User: A phenylalanine sits at the site in question on RaiA (YfiA), the stationary phase translation inhibitor and ribosome stability factor. How does a 79-residue minibinder meet it and its surroundings?

Target sequence: MKVEITGNNIDITPGIRERIEGKFKKLEAKRNLDIIGRHASVTKRANGKHKVEAYATIAGGKVVASAEQEDLFGAIREMYQKLERQLDKLQHKGEARRATHAQAPGVEEPEVELEEE

Starting binder: QLSYRDYLRIFSDFIGSENPYEDLEEGLELIRRLQRAAAEAKAKAKTEEEREEAEEDERFLRKSLADLLAEKERRRRAQ

Modelled complex:
Amino acid sequence: MKVEITGNNIDITPGIRERIEGKFKKLEAKRNLDIIGRHASVTKRANGKHKVEAYATIAGGKVVASAEQEDLFGAIREMYQKLERQLDKLQHKGEARRATHAQAPGVEEPEVELEEE
Amino acid sequence: QLSYRDYLRIFSDFIGSENPYEDLEEGLELIRRLQRAAAEAKAKAKTEEEREEAEEDERFLRKSLADLLAEKERRRRAQ
């Protein structure tokens, strides 16, 4: 597996590389996908936060995700979770559409909050 | 006393610095603590996601340990 990983203001150590490559490996394995392009960048900002950005290219398109946290590994995890959701949507086209009432697009009310009453 | 999450943050700063292996002994001690904590997190995992995260931490720490030991050997040779 080959992932293009770049660091901005941070050295991409073997440990960091292993973590990111492991996320891509898990993503592909759980979805049985043929990912043809894998890129990630890690940026350490002056405020101490780490931004992780990643791109996965498949035959059906490209998914992009990013996350930023003080904890580098938390940022990698959040980025992975976002990629996972995006790929799930691509594999199940149309199933990620909301509600059975797609023909009533004006108003979509969140139900969870109304239970507080 | 520092939590597992606090140790991860400290290690993130350590490996994310401009010279990440500047203090090898500190890095080795931190890895040993994190390895124990990751094993505990794996044993306590209640969801597949938690277990997978702990396993990924273990792989990361094993790779990081190997890298630190290699760097320590390089420095011994270079002195």

Model: All the structures and binding outcomes discussed here come from computation, and none is a measurement. On the binder's first helix, Phe11 rests against that phenylalanine, target Phe73, while Ser12 hydrogen-bonds to target Asp71 and the Leu72 backbone. On its third helix, Glu52, Glu53, Glu56 and Asp57 face the target's Arg19, Lys23, Lys26 and Lys30. Further along, binder Phe60, Lys63 and Asp67 cover target Pro14 and Gly15.

User: Taking this design as the reference, what does Phe60Glu do in the binder?

Model: The variant scores below the reference. Phe60 lies against target Gly15 and Phe73, and with glutamate there the binder cannot be placed reliably. A charged group is probably a poor substitute for a ring on this nonpolar surface, and Phe60 stays.

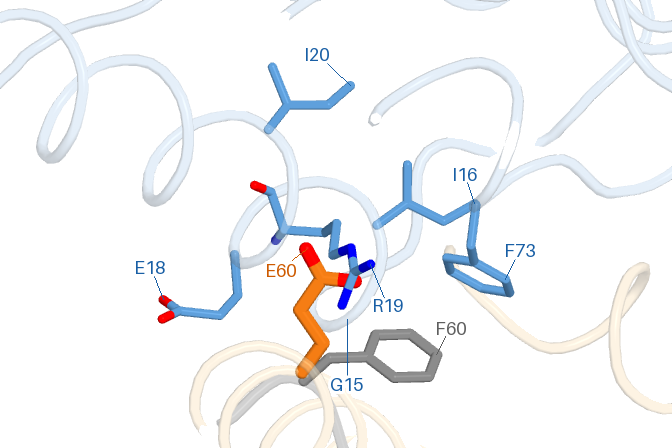
Phe60Glu overlaid on the earlier pose, with the old side chain gray, the new one orange and target residues including Gly15 and Phe73 blue. The close-ups each come from a single predicted structure, whose polar contacts are dashed; the discussion ignores those that don't recur across predictions.

User: What about Lys63Val?

Model: The modelled interaction gets much stronger, and this variant becomes the reference. Valine touches the same target residues as lysine: Pro14, Gly15 and Glu18. A compact nonpolar side chain plausibly suits the proline and glycine surface better than a long charged one. The gain comes even though binder Phe11 and Ser12 lose contacts around target Phe73.

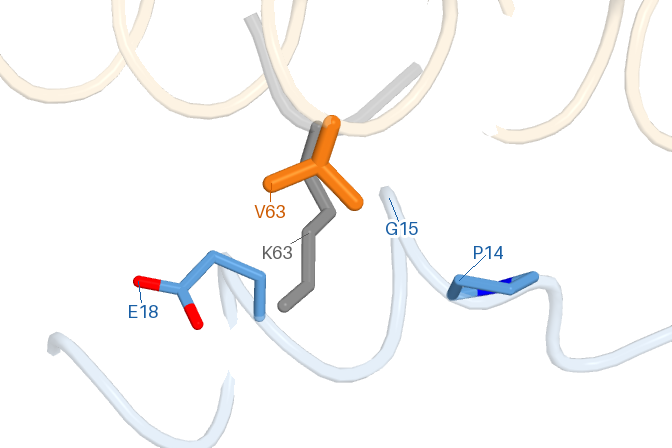
Lys63Val beside target Pro14, Gly15 and Glu18.

User: How does Asp67Met fare, a helical turn further on?

Model: It scores far below the reference. Both side chains touch target Pro14, so the local contacts do not explain the drop. Elsewhere, binder Asp13 loses a salt bridge to target Lys44, and binder Ile15 leaves target Thr13.

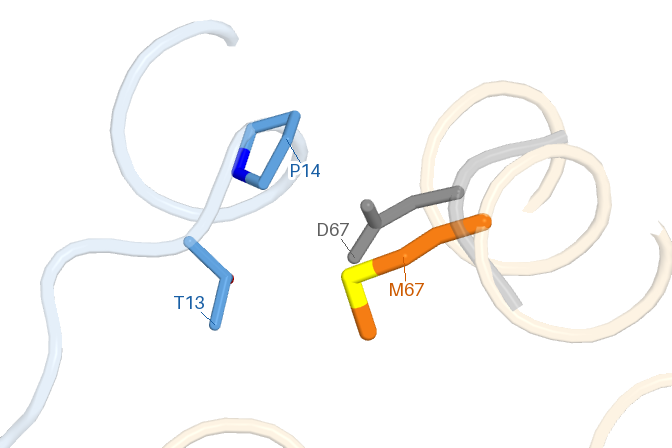
Asp67Met with target Thr13 and Pro14.

User: And Glu56Phe?

Model: The modelled interaction becomes much weaker. Glu56 forms salt bridges with target Arg19, Lys23 and Lys26, whereas the variant has no dependable pose. The likely reason is that an uncharged ring cannot balance this cluster of positive charges.

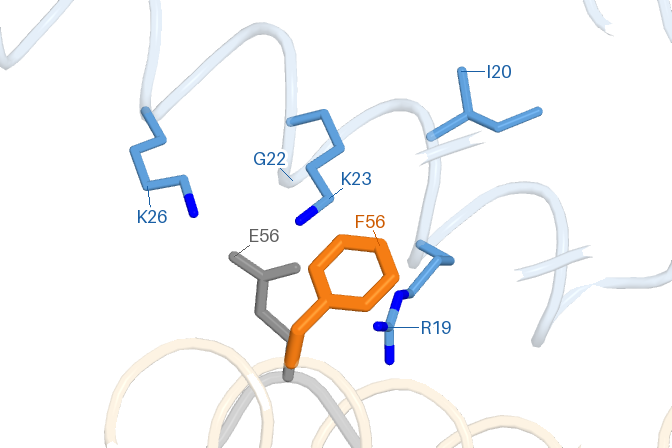
Glu56Phe laid onto the earlier pose, near target Arg19, Lys23 and Lys26.

User: What happens with Gly16Ser in the first helix?

Model: This variant scores above the reference and takes its place. Glycine only grazes target Asp11, while serine sits against target Ile10 and makes a backbone-to-backbone hydrogen bond with Asp11. That closer fit seems to outweigh losing the salt bridge from binder Asp13 to target Lys44 and bringing binder Arg5 near the similarly charged target Arg19.

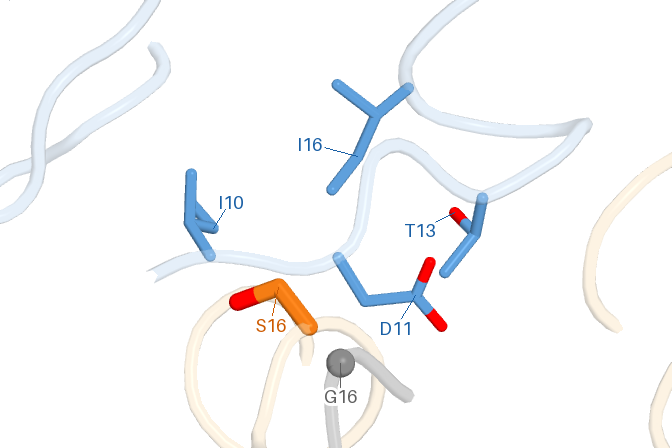
Gly16Ser among target Ile10, Asp11, Thr13 and Ile16.

User: How does Glu56Trp compare?

Model: It falls far below the reference. As with phenylalanine, no trustworthy pose emerges, and the carboxylate that pairs with target Arg19, Lys23 and Lys26 is gone. A larger aromatic surface apparently cannot make up for the missing charge.

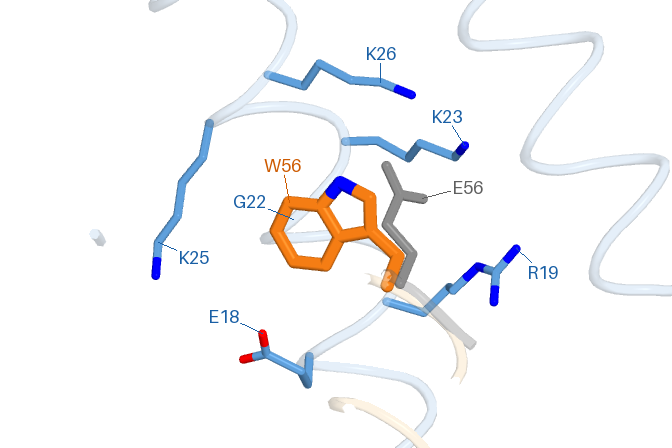
Glu56Trp superimposed on the earlier pose, with target Arg19, Lys23 and Lys26.

User: What does Glu18Pro do in the binder's loop?

Model: The modelled interaction gets stronger, making this the new reference. The glutamate has no lasting target contact and proline only brushes target Asp11, so the effect may be indirect, perhaps through a stiffer loop. Binder Phe11 and Ile15 now meet target Phe73, and binder Ser12 regains its bond to the target Leu72 backbone. Binder Arg5 moves away from target Arg19, although binder Ser16 gives up its backbone bond to Asp11.

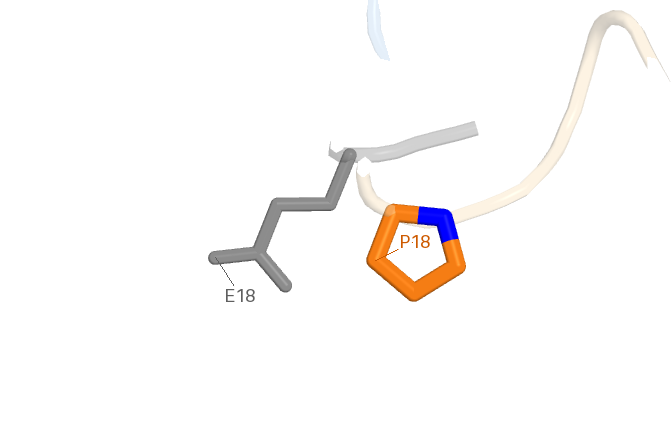
Glu18Pro in the binder, with no target residue near enough to draw.

User: What comes of Ile15Trp?

Model: The variant scores far below the reference. Ile15 nestles among target Thr13, Ile16 and Phe73, but tryptophan keeps only Thr13. Binder Leu8 also loses touch with Phe73. The large ring probably cannot fit where the smaller branched chain does.

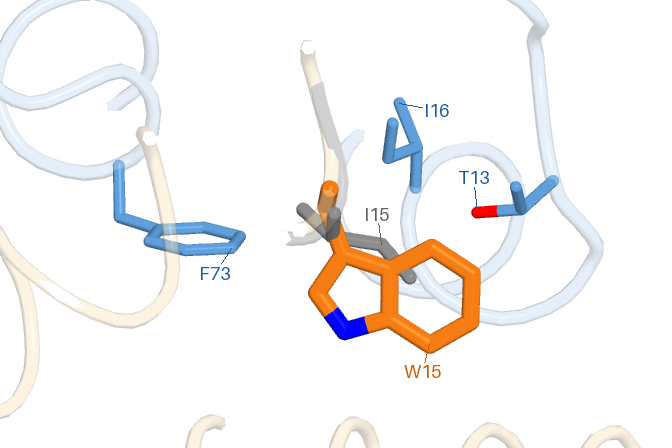
Ile15Trp next to target Thr13, Ile16 and Phe73.

User: And Asp57Tyr?

Model: The modelled interaction weakens sharply. Aspartate makes a salt bridge with target Arg19. Tyrosine hydrogen-bonds to that arginine and leans on both it and target Phe73, while binder Leu8 and Ile15 lose their contact with Phe73. The new contacts seem not to repay the lost charge pairing and the disturbance to the first helix.

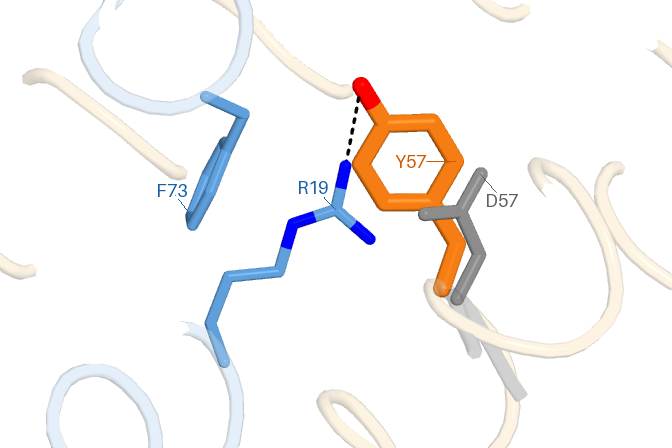
Asp57Tyr with target Arg19 and Phe73.

User: What is the result of Ser16Trp?

Model: It scores far below the reference. In the current reference, Ser16 touches target Ile10, Lys44 and His50, with hydrogen bonds to the lysine and histidine. Tryptophan instead lies against target Ile10, Thr13, Ile16 and Leu72, and binder Phe11 and Ser12 come away from target Phe73. Its bulk likely unseats the helix as well as removing the polar bonds.

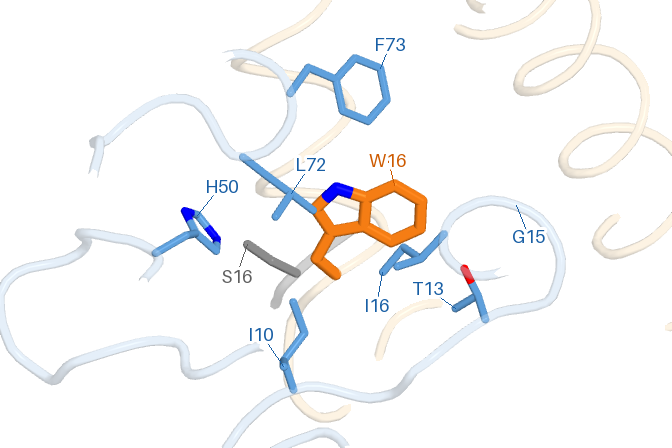
Ser16Trp amid target Ile10, Thr13, Ile16, His50 and Leu72.

User: How about Arg9Tyr?

Model: The modelled interaction gets weaker. Arginine forms a salt bridge with target Glu70, which tyrosine trades for contact with target His50, Glu70 and Asp71. Binder Phe11 and Ile15 also lose target Phe73. A positive charge appears to suit this acidic loop better than a ring.

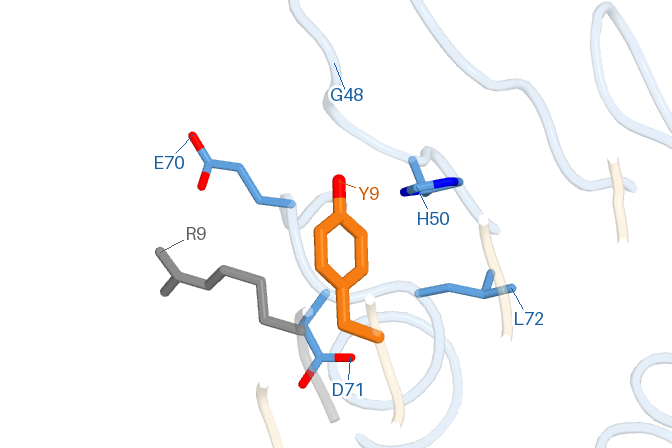
Arg9Tyr near target His50, Glu70 and Asp71.

User: What does the reversal Ser16Gly do now that the binder has Pro18?

Model: That variant lands far below the reference. Glycine only skims target Ile10 and Asp11, and the hydrogen bonds to target Lys44 and His50 disappear. Binder Phe11, Ser12 and Ile15 lose contacts too, which suggests that serine helps seat this whole stretch of helix.

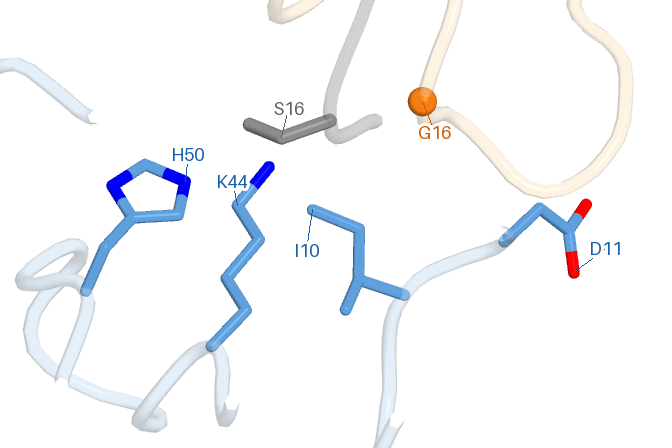
Ser16Gly with target Ile10, Asp11, Lys44 and His50.

User: And Ser12Asp?

Model: The modelled interaction is much weaker. Serine touches target Asp71 and Phe73 and hydrogen-bonds to the Leu72 backbone. Aspartate bonds to the backbone of both Leu72 and Phe73, but it puts a negative charge beside Asp71. Repulsion probably outweighs the added bond, and binder Glu56 also loses its salt bridge to target Arg19.

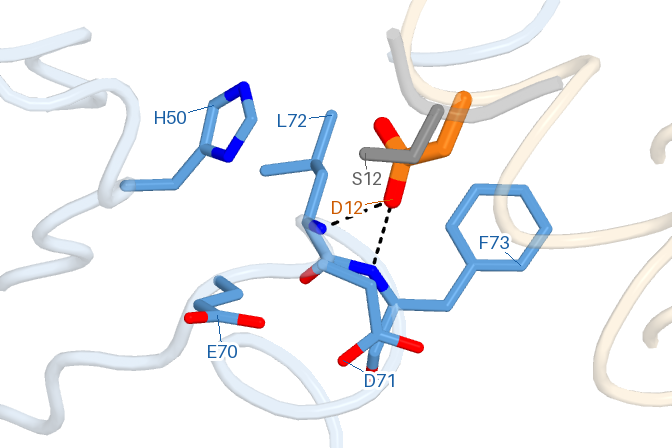
Ser12Asp beside target Asp71, Leu72 and Phe73.

User: Where does Ser16Asn stand?

Model: It scores far below the reference. Asparagine holds no consistent contact with the target, the binder shifts position, and binder Phe11 and Ile15 part from target Phe73. Taken with glycine and tryptophan, this suggests that the spot by target Lys44 and His50 needs a side chain that is both polar and very small.

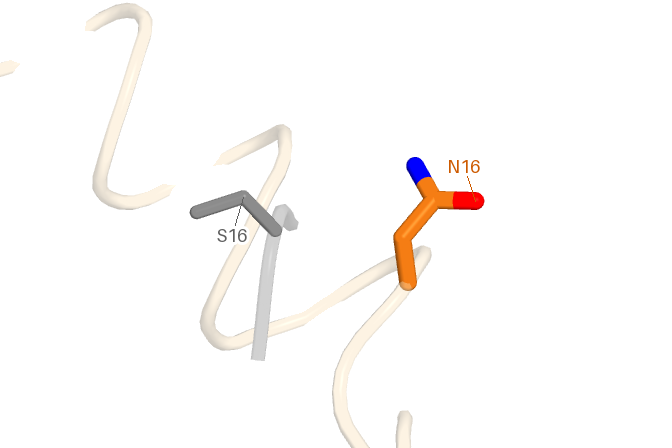
Ser16Asn with the old binder laid onto the new pose, and no target residue close enough to draw.

User: What does Arg59Tyr change?

Model: The variant scores about level with the reference, so arginine stays. A salt bridge with target Glu18 gives way to tyrosine resting against the same residue, while contacts elsewhere are both gained and lost. Either way of meeting this glutamate seems acceptable.

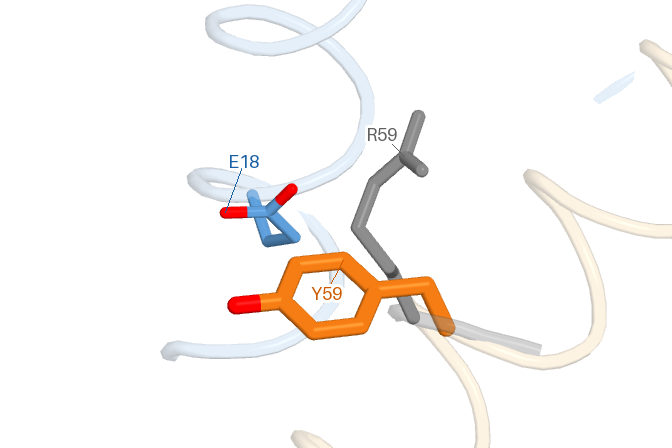
Arg59Tyr alongside target Glu18.

User: What about Glu52Arg?

Model: The modelled interaction weakens. Glutamate forms a salt bridge with target Lys30, whereas arginine loses that pairing and lies against target Lys26. Reversing the charge beside these lysines is the likely cost.

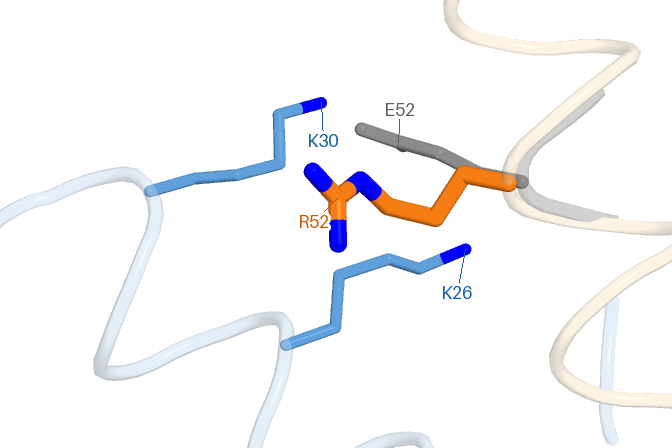
Glu52Arg with target Lys26 and Lys30.

User: How does the reversal Val63Lys fare in this background?

Model: It scores far below the reference. Valine covers target Pro14, Gly15 and Glu18, but lysine now reaches only the glutamate. This agrees with the earlier replacement in the opposite direction, and suggests that a close nonpolar fit matters more here than a positive charge near the acid.

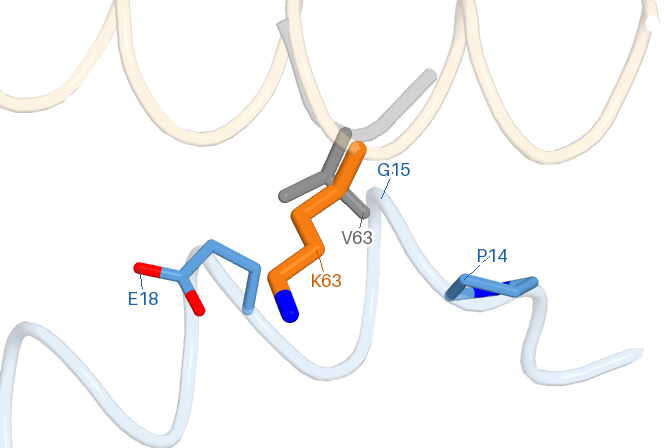
Val63Lys near target Pro14, Gly15 and Glu18.

User: And Asp13Gln?

Model: The modelled interaction gets stronger, and the variant becomes the reference. Aspartate hardly reaches target Lys44 and Glu70, while glutamine hydrogen-bonds to the backbone of target Gly48 and Glu70. Its extra length and lack of negative charge may both help. Binder Ser12 also gains a hydrogen bond to target Asp71, although binder Leu8, Ser12 and Ile15 lose contact with target Phe73.

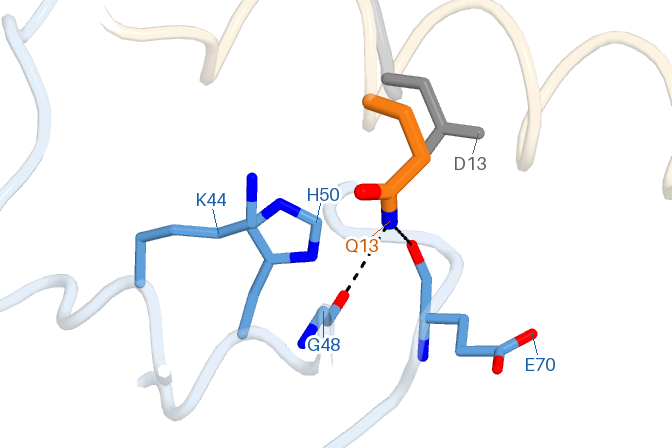
Asp13Gln among target Lys44, Gly48, His50 and Glu70.

User: What happens with Asp67Gly?

Model: The variant scores far below the reference. Aspartate rests against target Pro14, and glycine makes no stable contact. Glycine may also loosen the helix. Since methionine keeps the proline contact and still fares badly, aspartate's size or charge probably matters, though the contacts do not show how.

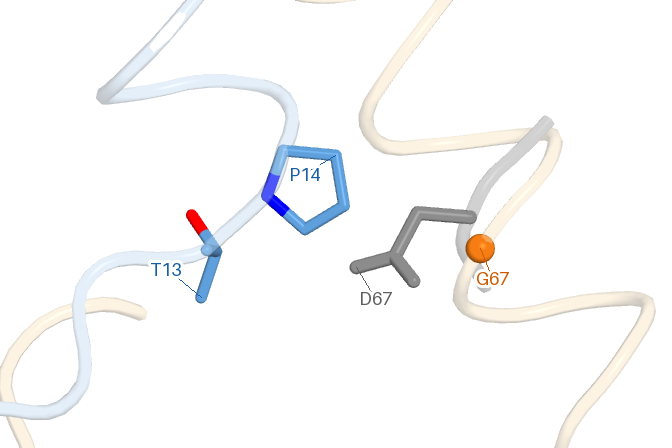
Asp67Gly beside target Thr13 and Pro14.

User: Which design ranks highest overall?

Model: The one carrying Lys63Val, Gly16Ser, Glu18Pro and Asp13Gln. It scores far above the starting design, and its interface is predicted with confidence.

Its sequence is: QLSYRDYLRIFSQFISSPNPYEDLEEGLELIRRLQRAAAEAKAKAKTEEEREEAEEDERFLRVSLADLLAEKERRRRAQ

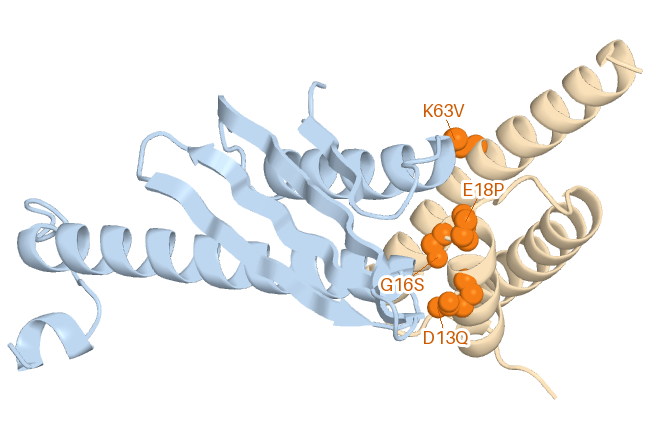
The whole final complex, with the target pale blue, the binder pale orange and the side chains that differ from the start as orange spheres.

User: So what does this target want from a binder?

Model: The predictions favor acidic side chains along the binder's third helix, facing the target's Arg19, Lys23, Lys26 and Lys30. Binder Glu52, Glu56 and Asp57 each outscore the replacements tried, and Glu53 joins the same network, though no variant tests it. Next to them, the predictions favor nonpolar cover, with binder Phe60 against target Phe73 and a compact Val63 over target Pro14 and Gly15. Binder position 67 does best with aspartate, while position 59 accepts arginine or tyrosine.

On the binder's first helix, they favor small serines at 12 and 16, a moderately sized Ile15, Arg9 opposite target Glu70, and a neutral Gln13 that reaches the target backbone, followed by proline at 18 in the loop. They count against large aromatics at binder positions 15 and 16, glycine or asparagine at 16, rings in place of the acids at 56 and 57, glutamate at 60 or lysine at 63, and like charges beside target Asp71 or Lys26 and Lys30.